# Reading an antibody interface on a CheW-like domain, one variant at a time

The target was a CheW-like domain-containing protein from an unclassified member of the Acidobacteriota. Domains of this family are best known from bacterial chemotaxis signalling.

Target sequence: MSRGAAARLLGFRLGATPAALPLEAVREVLEAPWIVPIPGSHPHVAGVALNRGVALPVYDLTRFVPLWEARVAPVRAAGRLQAPHLIVCGFEEVLLGVLGDGVDLVKDPSPVEAPEELGAVRLEYVRGLVLSGDEVVALLDPAKLFPSLGVPAEGSPSAREDAGEEDPAGR

The binder was an antibody Fv, a heavy-chain and a light-chain variable domain. H: and L: mark its residues; residues without a prefix belong to the target. Numbering runs sequentially along each chain, not by an antibody scheme.

Starting design: VH: QVQLQQSRAELARPGASVKMSCKASGYTSDDLLIQWVKQRPGQALEWIGYINTYLGSTKNNQKFKDKATLTADKSSSTAYMQLSSLTSDDSAVYYCARGFFYLAYWGQGTTLTVSS VL: DIVLTQSPAILSVTPGDSVSLSCRASQSASRFLHWYQQRSHESPRLLITYISTLESGIPSRFSGNGSGTDFTLNINSVETEDFGMYFCQQGQKIPATFGGGTKLEIK

Folding the sequences together gives this model.
Amino acid sequence: MSRGAAARLLGFRLGATPAALPLEAVREVLEAPWIVPIPGSHPHVAGVALNRGVALPVYDLTRFVPLWEARVAPVRAAGRLQAPHLIVCGFEEVLLGVLGDGVDLVKDPSPVEAPEELGAVRLEYVRGLVLSGDEVVALLDPAKLFPSLGVPAEGSPSAREDAGEEDPAGR
Amino acid sequence: QVQLQQSRAELARPGASVKMSCKASGYTSDDLLIQWVKQRPGQALEWIGYINTYLGSTKNNQKFKDKATLTADKSSSTAYMQLSSLTSDDSAVYYCARGFFYLAYWGQGTTLTVSS
Amino acid sequence: DIVLTQSPAILSVTPGDSVSLSCRASQSASRFLHWYQQRSHESPRLLITYISTLESGIPSRFSGNGSGTDFTLNINSVETEDFGMYFCQQGQKIPATFGGGTKLEIK
Repeated sequence: MSRGAAARLLGFRLGATPAALPLEAVREVLEAPWIVPIPGSHPHVAGVALNRGVALPVYDLTRFVPLWEARVAPVRAAGRLQAPHLIVCGFEEVLLGVLGDGVDLVKDPSPVEAPEELGAVRLEYVRGLVLSGDEVVALLDPAKLFPSLGVPAEGSPSAREDAGEEDPAGR
Repeated sequence: QVQLQQSRAELARPGASVKMSCKASGYTSDDLLIQWVKQRPGQALEWIGYINTYLGSTKNNQKFKDKATLTADKSSSTAYMQLSSLTSDDSAVYYCARGFFYLAYWGQGTTLTVSS
Repeated sequence: DIVLTQSPAILSVTPGDSVSLSCRASQSASRFLHWYQQRSHESPRLLITYISTLESGIPSRFSGNGSGTDFTLNINSVETEDFGMYFCQQGQKIPATFGGGTKLEIK
């Protein structure tokens, strides 16, 4: 089949690392709202935000996915302490948010043969690498990534009341 | 600004061991690789291996498997390389560098001289 | 191992000349081919990543191109600070390997 919707990718930055999600996993992109921190949560949990009257967990993937670009991330604009955008994602009937910089569609993505072993850790959350212009972009794998963040198992509402509170100890 | 400070030059005899250090500062990621590279005078650089200073995991070039041992102290952000059973072929400048697919930041190098 | 062969070994030029340095890989390095500069008595300095991406702070007279097994570093209008060693590095396969270098020297 041709390159339909499955070839469409939403690009963003995790620190200095260019990353992308399949557009099918994305519900909307917003300016990041106020995010209420959860005391004692894991470092990759930024907190909870309201979206359309629903509380959703918000994740800072810079604390979870390897930042393979060694460069220091650019200093954010004055007065902002977090990434400017919230990427609202859907996974198995559950909503969650991912913080990101520089959100835009990936232009003309093409596959890149991933290096075998330059010592990356947590590459299991990366489906593959794509080239866009001069950039090598990490295509994240929602099916592996989102369950590992603490997204509740589908069909189990009593054990996990708000999305993202699955296992505070297990990250 | 990322900085990598390496330990001072070493002079050693054949058969001895030396341990050199690489202290990293000025960056915010805990999931870091410190790479080690050998440069003999007038020769190509050789990759020795890396260590993740947070997790302690390592990967070595097979050529250096029995020569170099990589360790780290995550509380001080310091990586170490121990070279054993030294020979004159081990005389070189040894660099540490930060990077994954490429080496973005380099230490100043530690010169090792092995002579009888 | 992927062997990187650089040519020429020595390139003697006058400031203002434009030059091209070659790096050839024994098997595909894909996009994971990077270029470094090393001046006398200094640590290496990253110039170009992923064949053609110019690092921040590197003058625009440097550029890179190529694909697969054949790669080129270009220096348009060499300046006096450009003299030194240049080498390529592949990150596609373990072990990472470096080319033998090209020495850029004043004629």

The starting design sat against a mixed surface. One part was a loop around W68, E69, A70 and R71. Another ran from V112 through P115 into a helix bearing E116, E117 and L118. Strand residues L129, L131 and V136 lay alongside. The site therefore offered greasy patches, several acids and a few basic side chains.

Both the structures and the binding outcomes here were computed, and nothing was measured. Each variant was built on the incumbent, the best design so far.

## L:F32->Y/L:Q92->F

Both substitutions were in light-chain binding loops. L:F32, in CDR-L1, lay against V112, P115 and L129. L:Q92, in CDR-L3, touched P115 and shared a backbone-to-backbone hydrogen bond with E116.

Introducing L:F32->Y/L:Q92->F was predicted to raise binding to the target, and the variant became the new incumbent. The L:Y32 side chain hydrogen-bonded to the backbone of E113 and rested on P115 and V136. L:F92 covered E113 and P115 and kept the backbone bond to E116. The likely gain was one new polar contact plus a larger aromatic surface on P115, though the pose also shifted and the two changes were not separated.

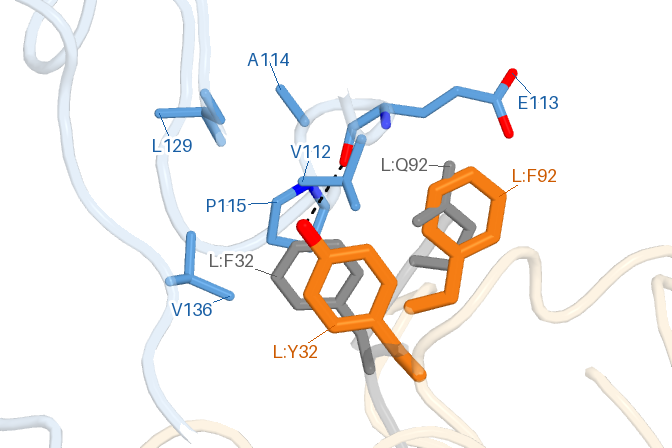
Close-up of L:F32->Y and L:Q92->F near V112, E113, A114, P115, L129 and V136, with old side chains gray, new ones orange and target residues blue. These views use one predicted model apiece and draw its polar contacts as dashes; the description keeps to bonds found in a majority of the models.

## H:S29->F/L:Y32->M

H:S29, in CDR-H1, made only a glancing contact with A16. L:Y32 held its side-chain hydrogen bond to the backbone of E113 and lay on P115 and V136.

Grafting H:S29->F/L:Y32->M onto the incumbent was predicted to loosen its grip on the target by a wide margin, so the incumbent stayed. The model settled on no reliable placement, leaving no new contacts to read. Methionine lacks the hydroxyl that tyrosine used here, which may have contributed, but H:S29->F could equally have done harm.

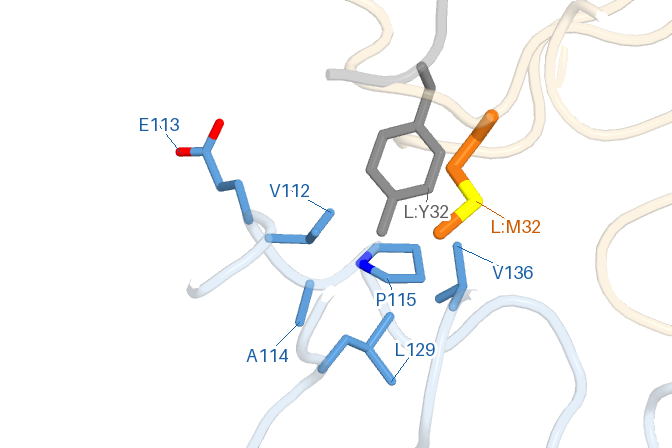
Close-up of L:Y32->M near V112, E113, A114, P115, L129 and V136.

## H:A104->M/H:Y105->W/L:S30->R/L:Y32->D

In CDR-H3, H:A104 grazed R71 and H:Y105 had no steady contact. In CDR-L1, L:S30 hydrogen-bonded to E113, next to the contacts of L:Y32 with the E113 backbone, P115 and V136.

Here the four substitutions together lowered predicted binding sharply, and the incumbent was kept. Again the modelled pose was too uncertain to interpret. One plausible factor is that aspartate at L:32 replaced an aromatic ring with a negative charge near E113; the other three changes remain possible causes.

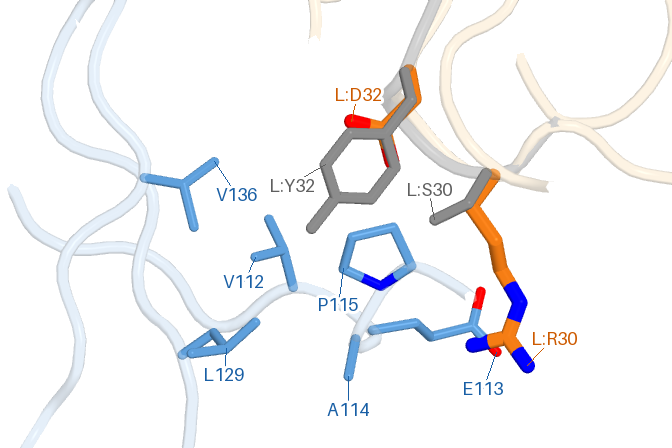
Close-up of L:Y32->D and L:S30->R near V112, E113, A114, P115, L129 and V136, with the variant laid onto the earlier design's pose.

## H:L33->Y/H:F101->L/L:E55->Q/L:F92->Q

H:L33, in CDR-H1, brushed E69. H:F101, in CDR-H3, nestled against P115, L118 and V136. L:E55, in CDR-L2, sat near D134, an acid facing an acid. L:F92 covered E113 and P115 and kept its backbone bond to E116.

Here's the takeaway for H:L33->Y/H:F101->L/L:E55->Q/L:F92->Q: modelled binding deteriorated badly, and the incumbent stood. No dependable pose emerged. Two aromatic rings had been lost from the greasy part of the interface, a likely cost that outweighed any relief from removing the charge at L:55.

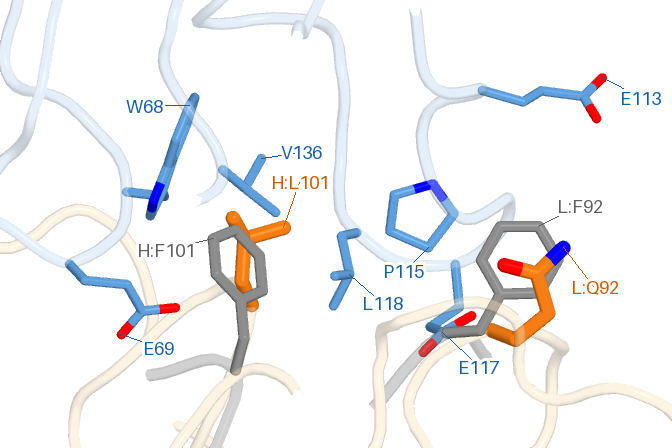
Close-up of H:F101->L and L:F92->Q near W68, E69, E113, P115, E117, L118 and V136.

## H:G26->D/H:Y27->F/L:R31->D/L:I94->Y

H:G26 and H:Y27, in CDR-H1, had no steady target contact. L:R31, in CDR-L1, lay on V112. L:I94, in CDR-L3, hydrogen-bonded to E116 through its backbone and covered E116 and E117.

Flagging H:G26->D/H:Y27->F/L:R31->D/L:I94->Y — probably far looser than the incumbent, which was retained. The predicted placement could not be trusted. Swapping a positive for a negative charge at L:31 may have suited this acid-rich side of the target poorly, but the larger L:Y94 is also a candidate.

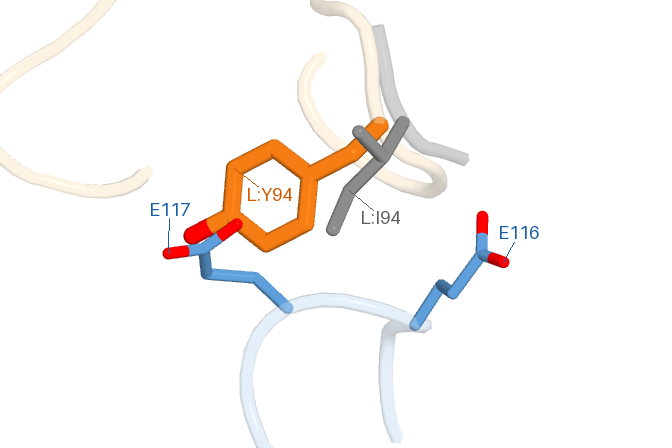
Close-up of L:I94->Y near E116 and E117, with the variant laid onto the earlier design's pose.

## H:R98->Y/H:F100->T/L:T49->M/L:Y50->I

In CDR-H3, H:R98 grazed V72, while H:F100 lay against W68, E117 and L118. L:T49, a framework residue, skimmed D134. L:Y50, in CDR-L2, touched L131, D134 and V136.

Assuming the binder acquired these four substitutions, the complex with the target was expected to be about as stable as before. The incumbent was carried forward unchanged. H:Y98 now met A70, H:T100 kept W68 and L118, L:M49 grazed E69 and R71, and L:I50 kept only V136. The pose moved, and H:D31 formed a salt bridge with R122, which may have offset the lost aromatic contacts.

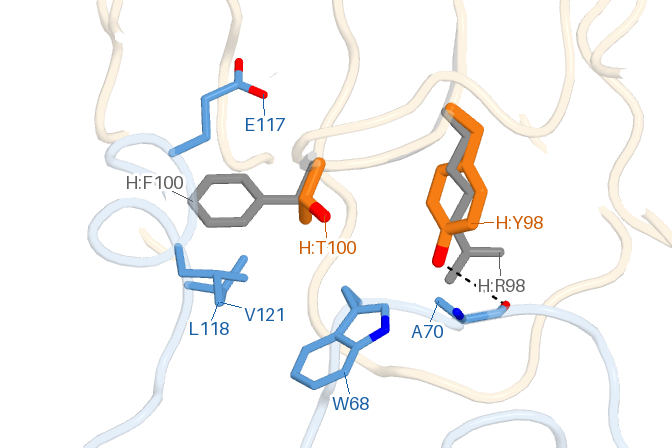
Close-up of H:F100->T and H:R98->Y near W68, A70, E117, L118 and V121, with the old binder laid onto the new pose.

## H:Y105->L/L:K93->D

H:Y105 had no steady contact. L:K93, in CDR-L3, lay against E116.

Introducing H:Y105->L/L:K93->D was predicted to lower binding to the target severely, so the incumbent remained. H:L105 only skimmed A70 and R71, while L:D93 now sat close to E116. Like charges there probably repelled each other. The pose also shifted, costing H:Y50 and H:F100 their contacts with E117.

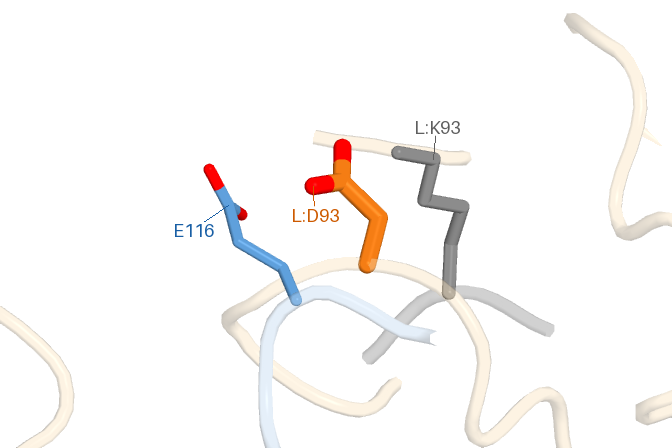
Close-up of L:K93->D near E116.

## H:Y27->H/H:T28->K/H:L33->F/H:K59->I

None of these heavy-chain residues was a major contact. H:Y27 had no steady partner, H:T28 grazed V75, H:L33 grazed E69, and H:K59, in CDR-H2, grazed E117.

Grafting H:Y27->H/H:T28->K/H:L33->F/H:K59->I onto the incumbent was predicted to loosen its grip on the target greatly, and the incumbent held its place. With no trustworthy pose and such slight contacts beforehand, the interface does not explain the size of the drop.

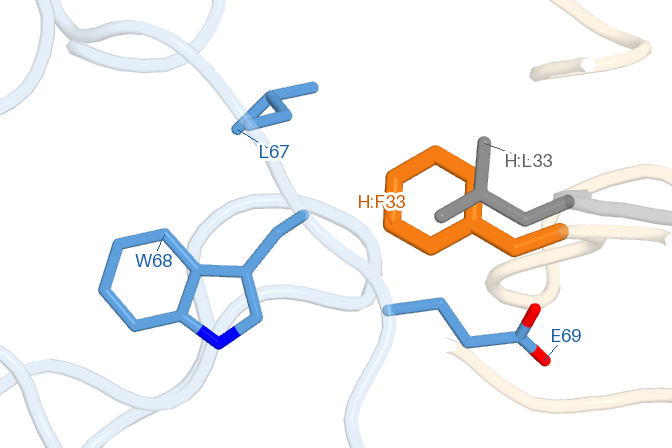
Close-up of H:L33->F near L67, W68 and E69, with the variant laid onto the earlier design's pose.

## H:Y50->L/H:F100->I

H:Y50, in CDR-H2, hydrogen-bonded to E117 and lay against it. H:F100 covered W68, E117 and L118.

Here H:Y50->L/H:F100->I lowered predicted binding, and the incumbent stayed. H:L50 merely grazed A120, and H:I100 touched L67 and W68. Both lost E117. Leucine cannot make tyrosine's side-chain hydrogen bond, a probable part of the cost, although the pose shifted too.

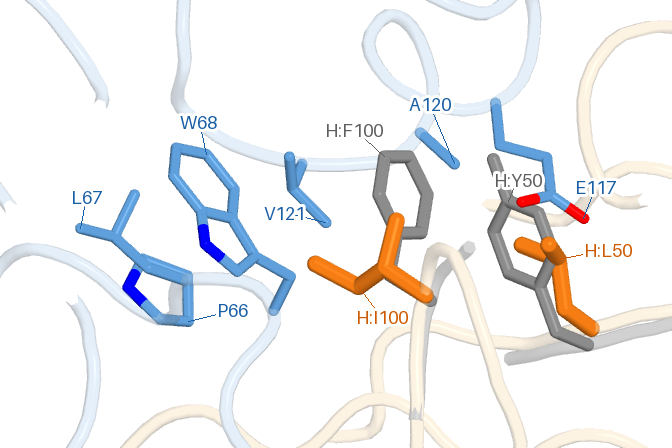
Close-up of H:F100->I and H:Y50->L near P66, L67, W68, E117, A120 and V121, with the old binder laid onto the new pose.

## L:Y32->I/L:I94->Y

L:Y32 still hydrogen-bonded to the backbone of E113 and rested on P115 and V136. L:I94 still covered E116 and E117, with its backbone bonded to E116.

Here's the takeaway for L:Y32->I/L:I94->Y: predicted binding deteriorated heavily, leaving the incumbent in place. No pose was credible enough to give new contacts. Isoleucine offers neither hydroxyl nor ring at L:32, a reasonable partial explanation, with L:I94->Y unresolved.

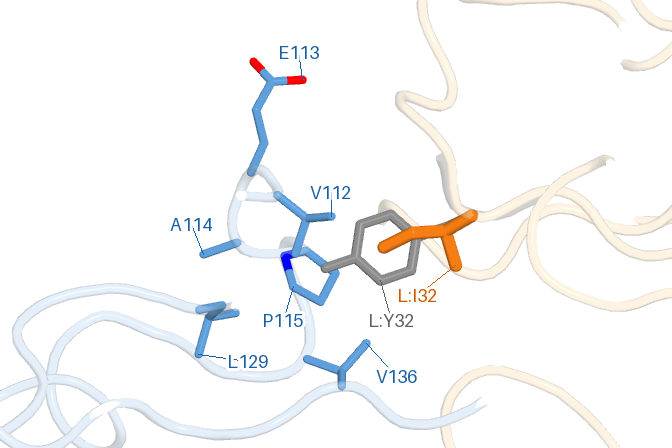
Close-up of L:Y32->I near V112, E113, A114, P115, L129 and V136, with the variant laid onto the earlier design's pose.

## H:L32->W/L:G91->N

H:L32, in CDR-H1, made no steady contact. L:G91, in CDR-L3, only grazed P115.

Flagging H:L32->W/L:G91->N — probably looser than the incumbent, which was kept. H:W32 still found no partner, and L:N91 still grazed P115. The pose shifted, and H:F101 lost V136. The direct contacts of the substituted residues do not explain the result.

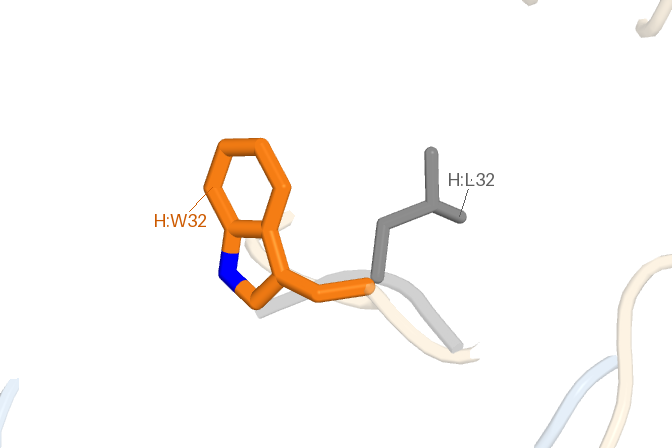
Close-up of H:L32->W, with the old binder laid onto the new pose and no target residue close enough to be drawn.

## H:L32->G/L:Y50->I

H:L32 again had no steady partner, while L:Y50 touched L131, D134 and V136.

Assuming the binder acquired H:L32->G/L:Y50->I, the complex with the target was expected to be less stable, and the incumbent stayed. H:G32 touched nothing steadily, and L:I50 kept only V136. The smaller side chain covered less of the target, but the same L:Y50->I change had appeared in a variant that held level, so it cannot be blamed alone.

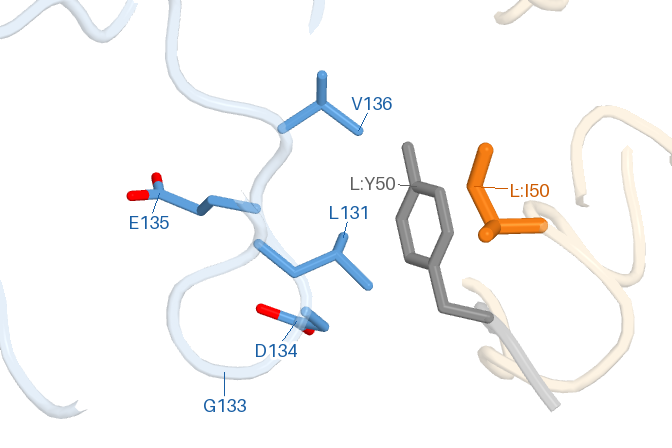
Close-up of L:Y50->I near L131, G133, D134, E135 and V136.

## L:T53->L/L:I94->K

L:T53, in CDR-L2, lay on G133. L:I94 covered E116 and E117 and kept its backbone bond to E116.

Introducing L:T53->L/L:I94->K was predicted to lower binding to the target drastically, so the incumbent stood. The modelled pose was unreliable. Charge alone would have favored lysine beside two glutamates, so the earlier contacts do not explain this result.

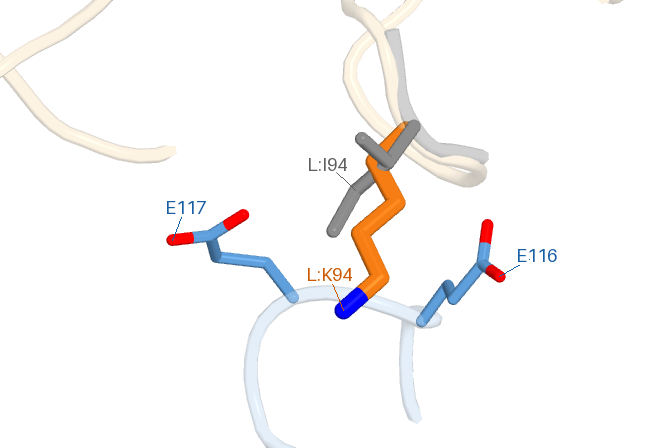
Close-up of L:I94->K near E116 and E117, with the variant laid onto the earlier design's pose.

## H:N52->D/H:G99->N/L:E55->K/L:G91->R

H:N52, in CDR-H2, and H:G99, in CDR-H3, had no steady contact. L:E55 sat near the like-charged D134, and L:G91 grazed P115.

Grafting H:N52->D/H:G99->N/L:E55->K/L:G91->R onto the incumbent was predicted to improve its grip on the target, and the variant became the new incumbent. H:D52 formed a salt bridge with R122, and L:R91 formed one with E117. H:N99 and L:K55 only grazed E69 and D134. Better charge matching is the likely theme, although the four contributions were not separated.

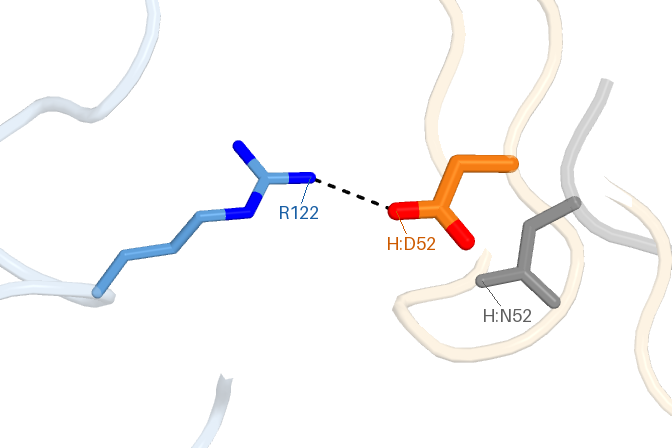
Close-up of H:N52->D near R122.

## H:L55->D/H:N99->G/H:F101->L/L:R31->F

H:L55, in CDR-H2, lay on P66 and R122. H:N99 grazed E69. H:F101 covered W68, P115, L118 and V136. L:R31 hydrogen-bonded to S110 and rested on V112.

Here the four substitutions lowered predicted binding steeply, and the incumbent was kept. H:D55 and H:G99 had no steady contact, H:L101 retained only P115, and L:F31 retained only V112. The loss of greasy surface at H:55 and H:101 probably mattered, alongside the lost polar contact at L:31.

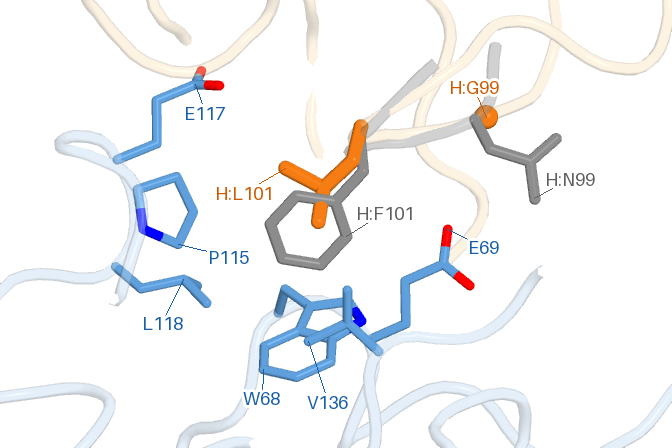
Close-up of H:F101->L and H:N99->G near W68, E69, P115, E117, L118 and V136.

## H:L55->D/H:N99->G/H:F101->L/L:R91->S

The three heavy-chain residues had the same contacts as before. L:R91 lay against E117 and formed a salt bridge with it.

Here's the takeaway for H:L55->D/H:N99->G/H:F101->L/L:R91->S: modelled binding deteriorated, and the incumbent stayed. The heavy-chain replacements behaved as they had in the previous variant, while L:S91 only grazed P115. Serine has no charge with which to replace the salt bridge to E117, a likely contributor among several losses.

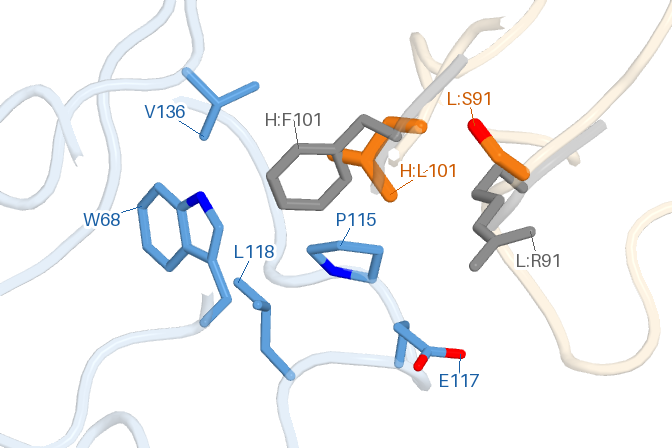
Close-up of H:F101->L and L:R91->S near W68, P115, E117, L118 and V136.

## The overall best

The best design was the H:N52->D/H:G99->N/L:E55->K/L:G91->R variant, which also carried L:F32->Y/L:Q92->F. It was predicted to bind far better than the starting design, with moderate confidence in its modelled interface.

Final design: VH: QVQLQQSRAELARPGASVKMSCKASGYTSDDLLIQWVKQRPGQALEWIGYIDTYLGSTKNNQKFKDKATLTADKSSSTAYMQLSSLTSDDSAVYYCARNFFYLAYWGQGTTLTVSS VL: DIVLTQSPAILSVTPGDSVSLSCRASQSASRYLHWYQQRSHESPRLLITYISTLKSGIPSRFSGNGSGTDFTLNINSVETEDFGMYFCQQRFKIPATFGGGTKLEIK

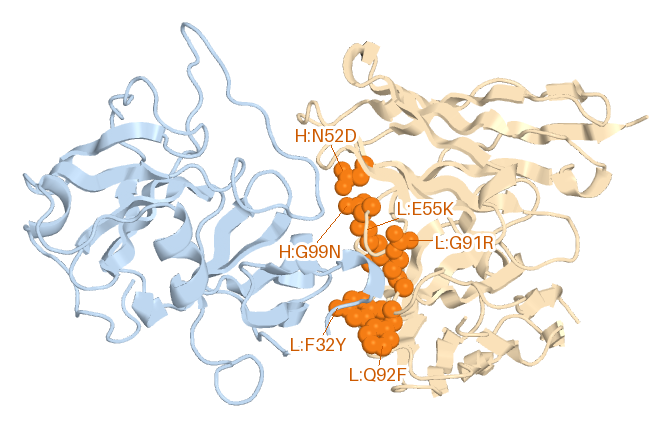
The whole final complex, with the target pale blue, the binder pale orange and side chains that differ from the start shown as orange spheres.

## What this target wants from a binder

The predictions favor aromatic side chains over the greasy parts of the site. H:F101 covered W68, P115, L118 and V136, and leucine there appeared only in weaker variants, always with other changes. H:F100 was less clear-cut: threonine appeared in a variant that held level, isoleucine in a weaker one. L:F92 suited P115, and L:Y32 added a hydrogen bond to the E113 backbone. Methionine, aspartate and isoleucine at L:32 all came with large predicted losses, though never alone.

The predictions also favor matching charge. An acid at H:52 can pair with R122, and a base at L:91 can pair with E117. L:K93 suits E116, where aspartate would place like charges together. A greasy residue at H:55 fits P66 and R122 better, on this evidence, than aspartate does.

L:I94 is best left alone, since both tyrosine and lysine accompanied large predicted losses, for reasons the contacts leave open. L:Y50 looks more forgiving. Finally, quiet positions are not automatically free: changes in CDR-H1, even at residues with little or no contact, often accompanied weaker predictions. Because most substitutions came in groups, these are leanings to test one at a time.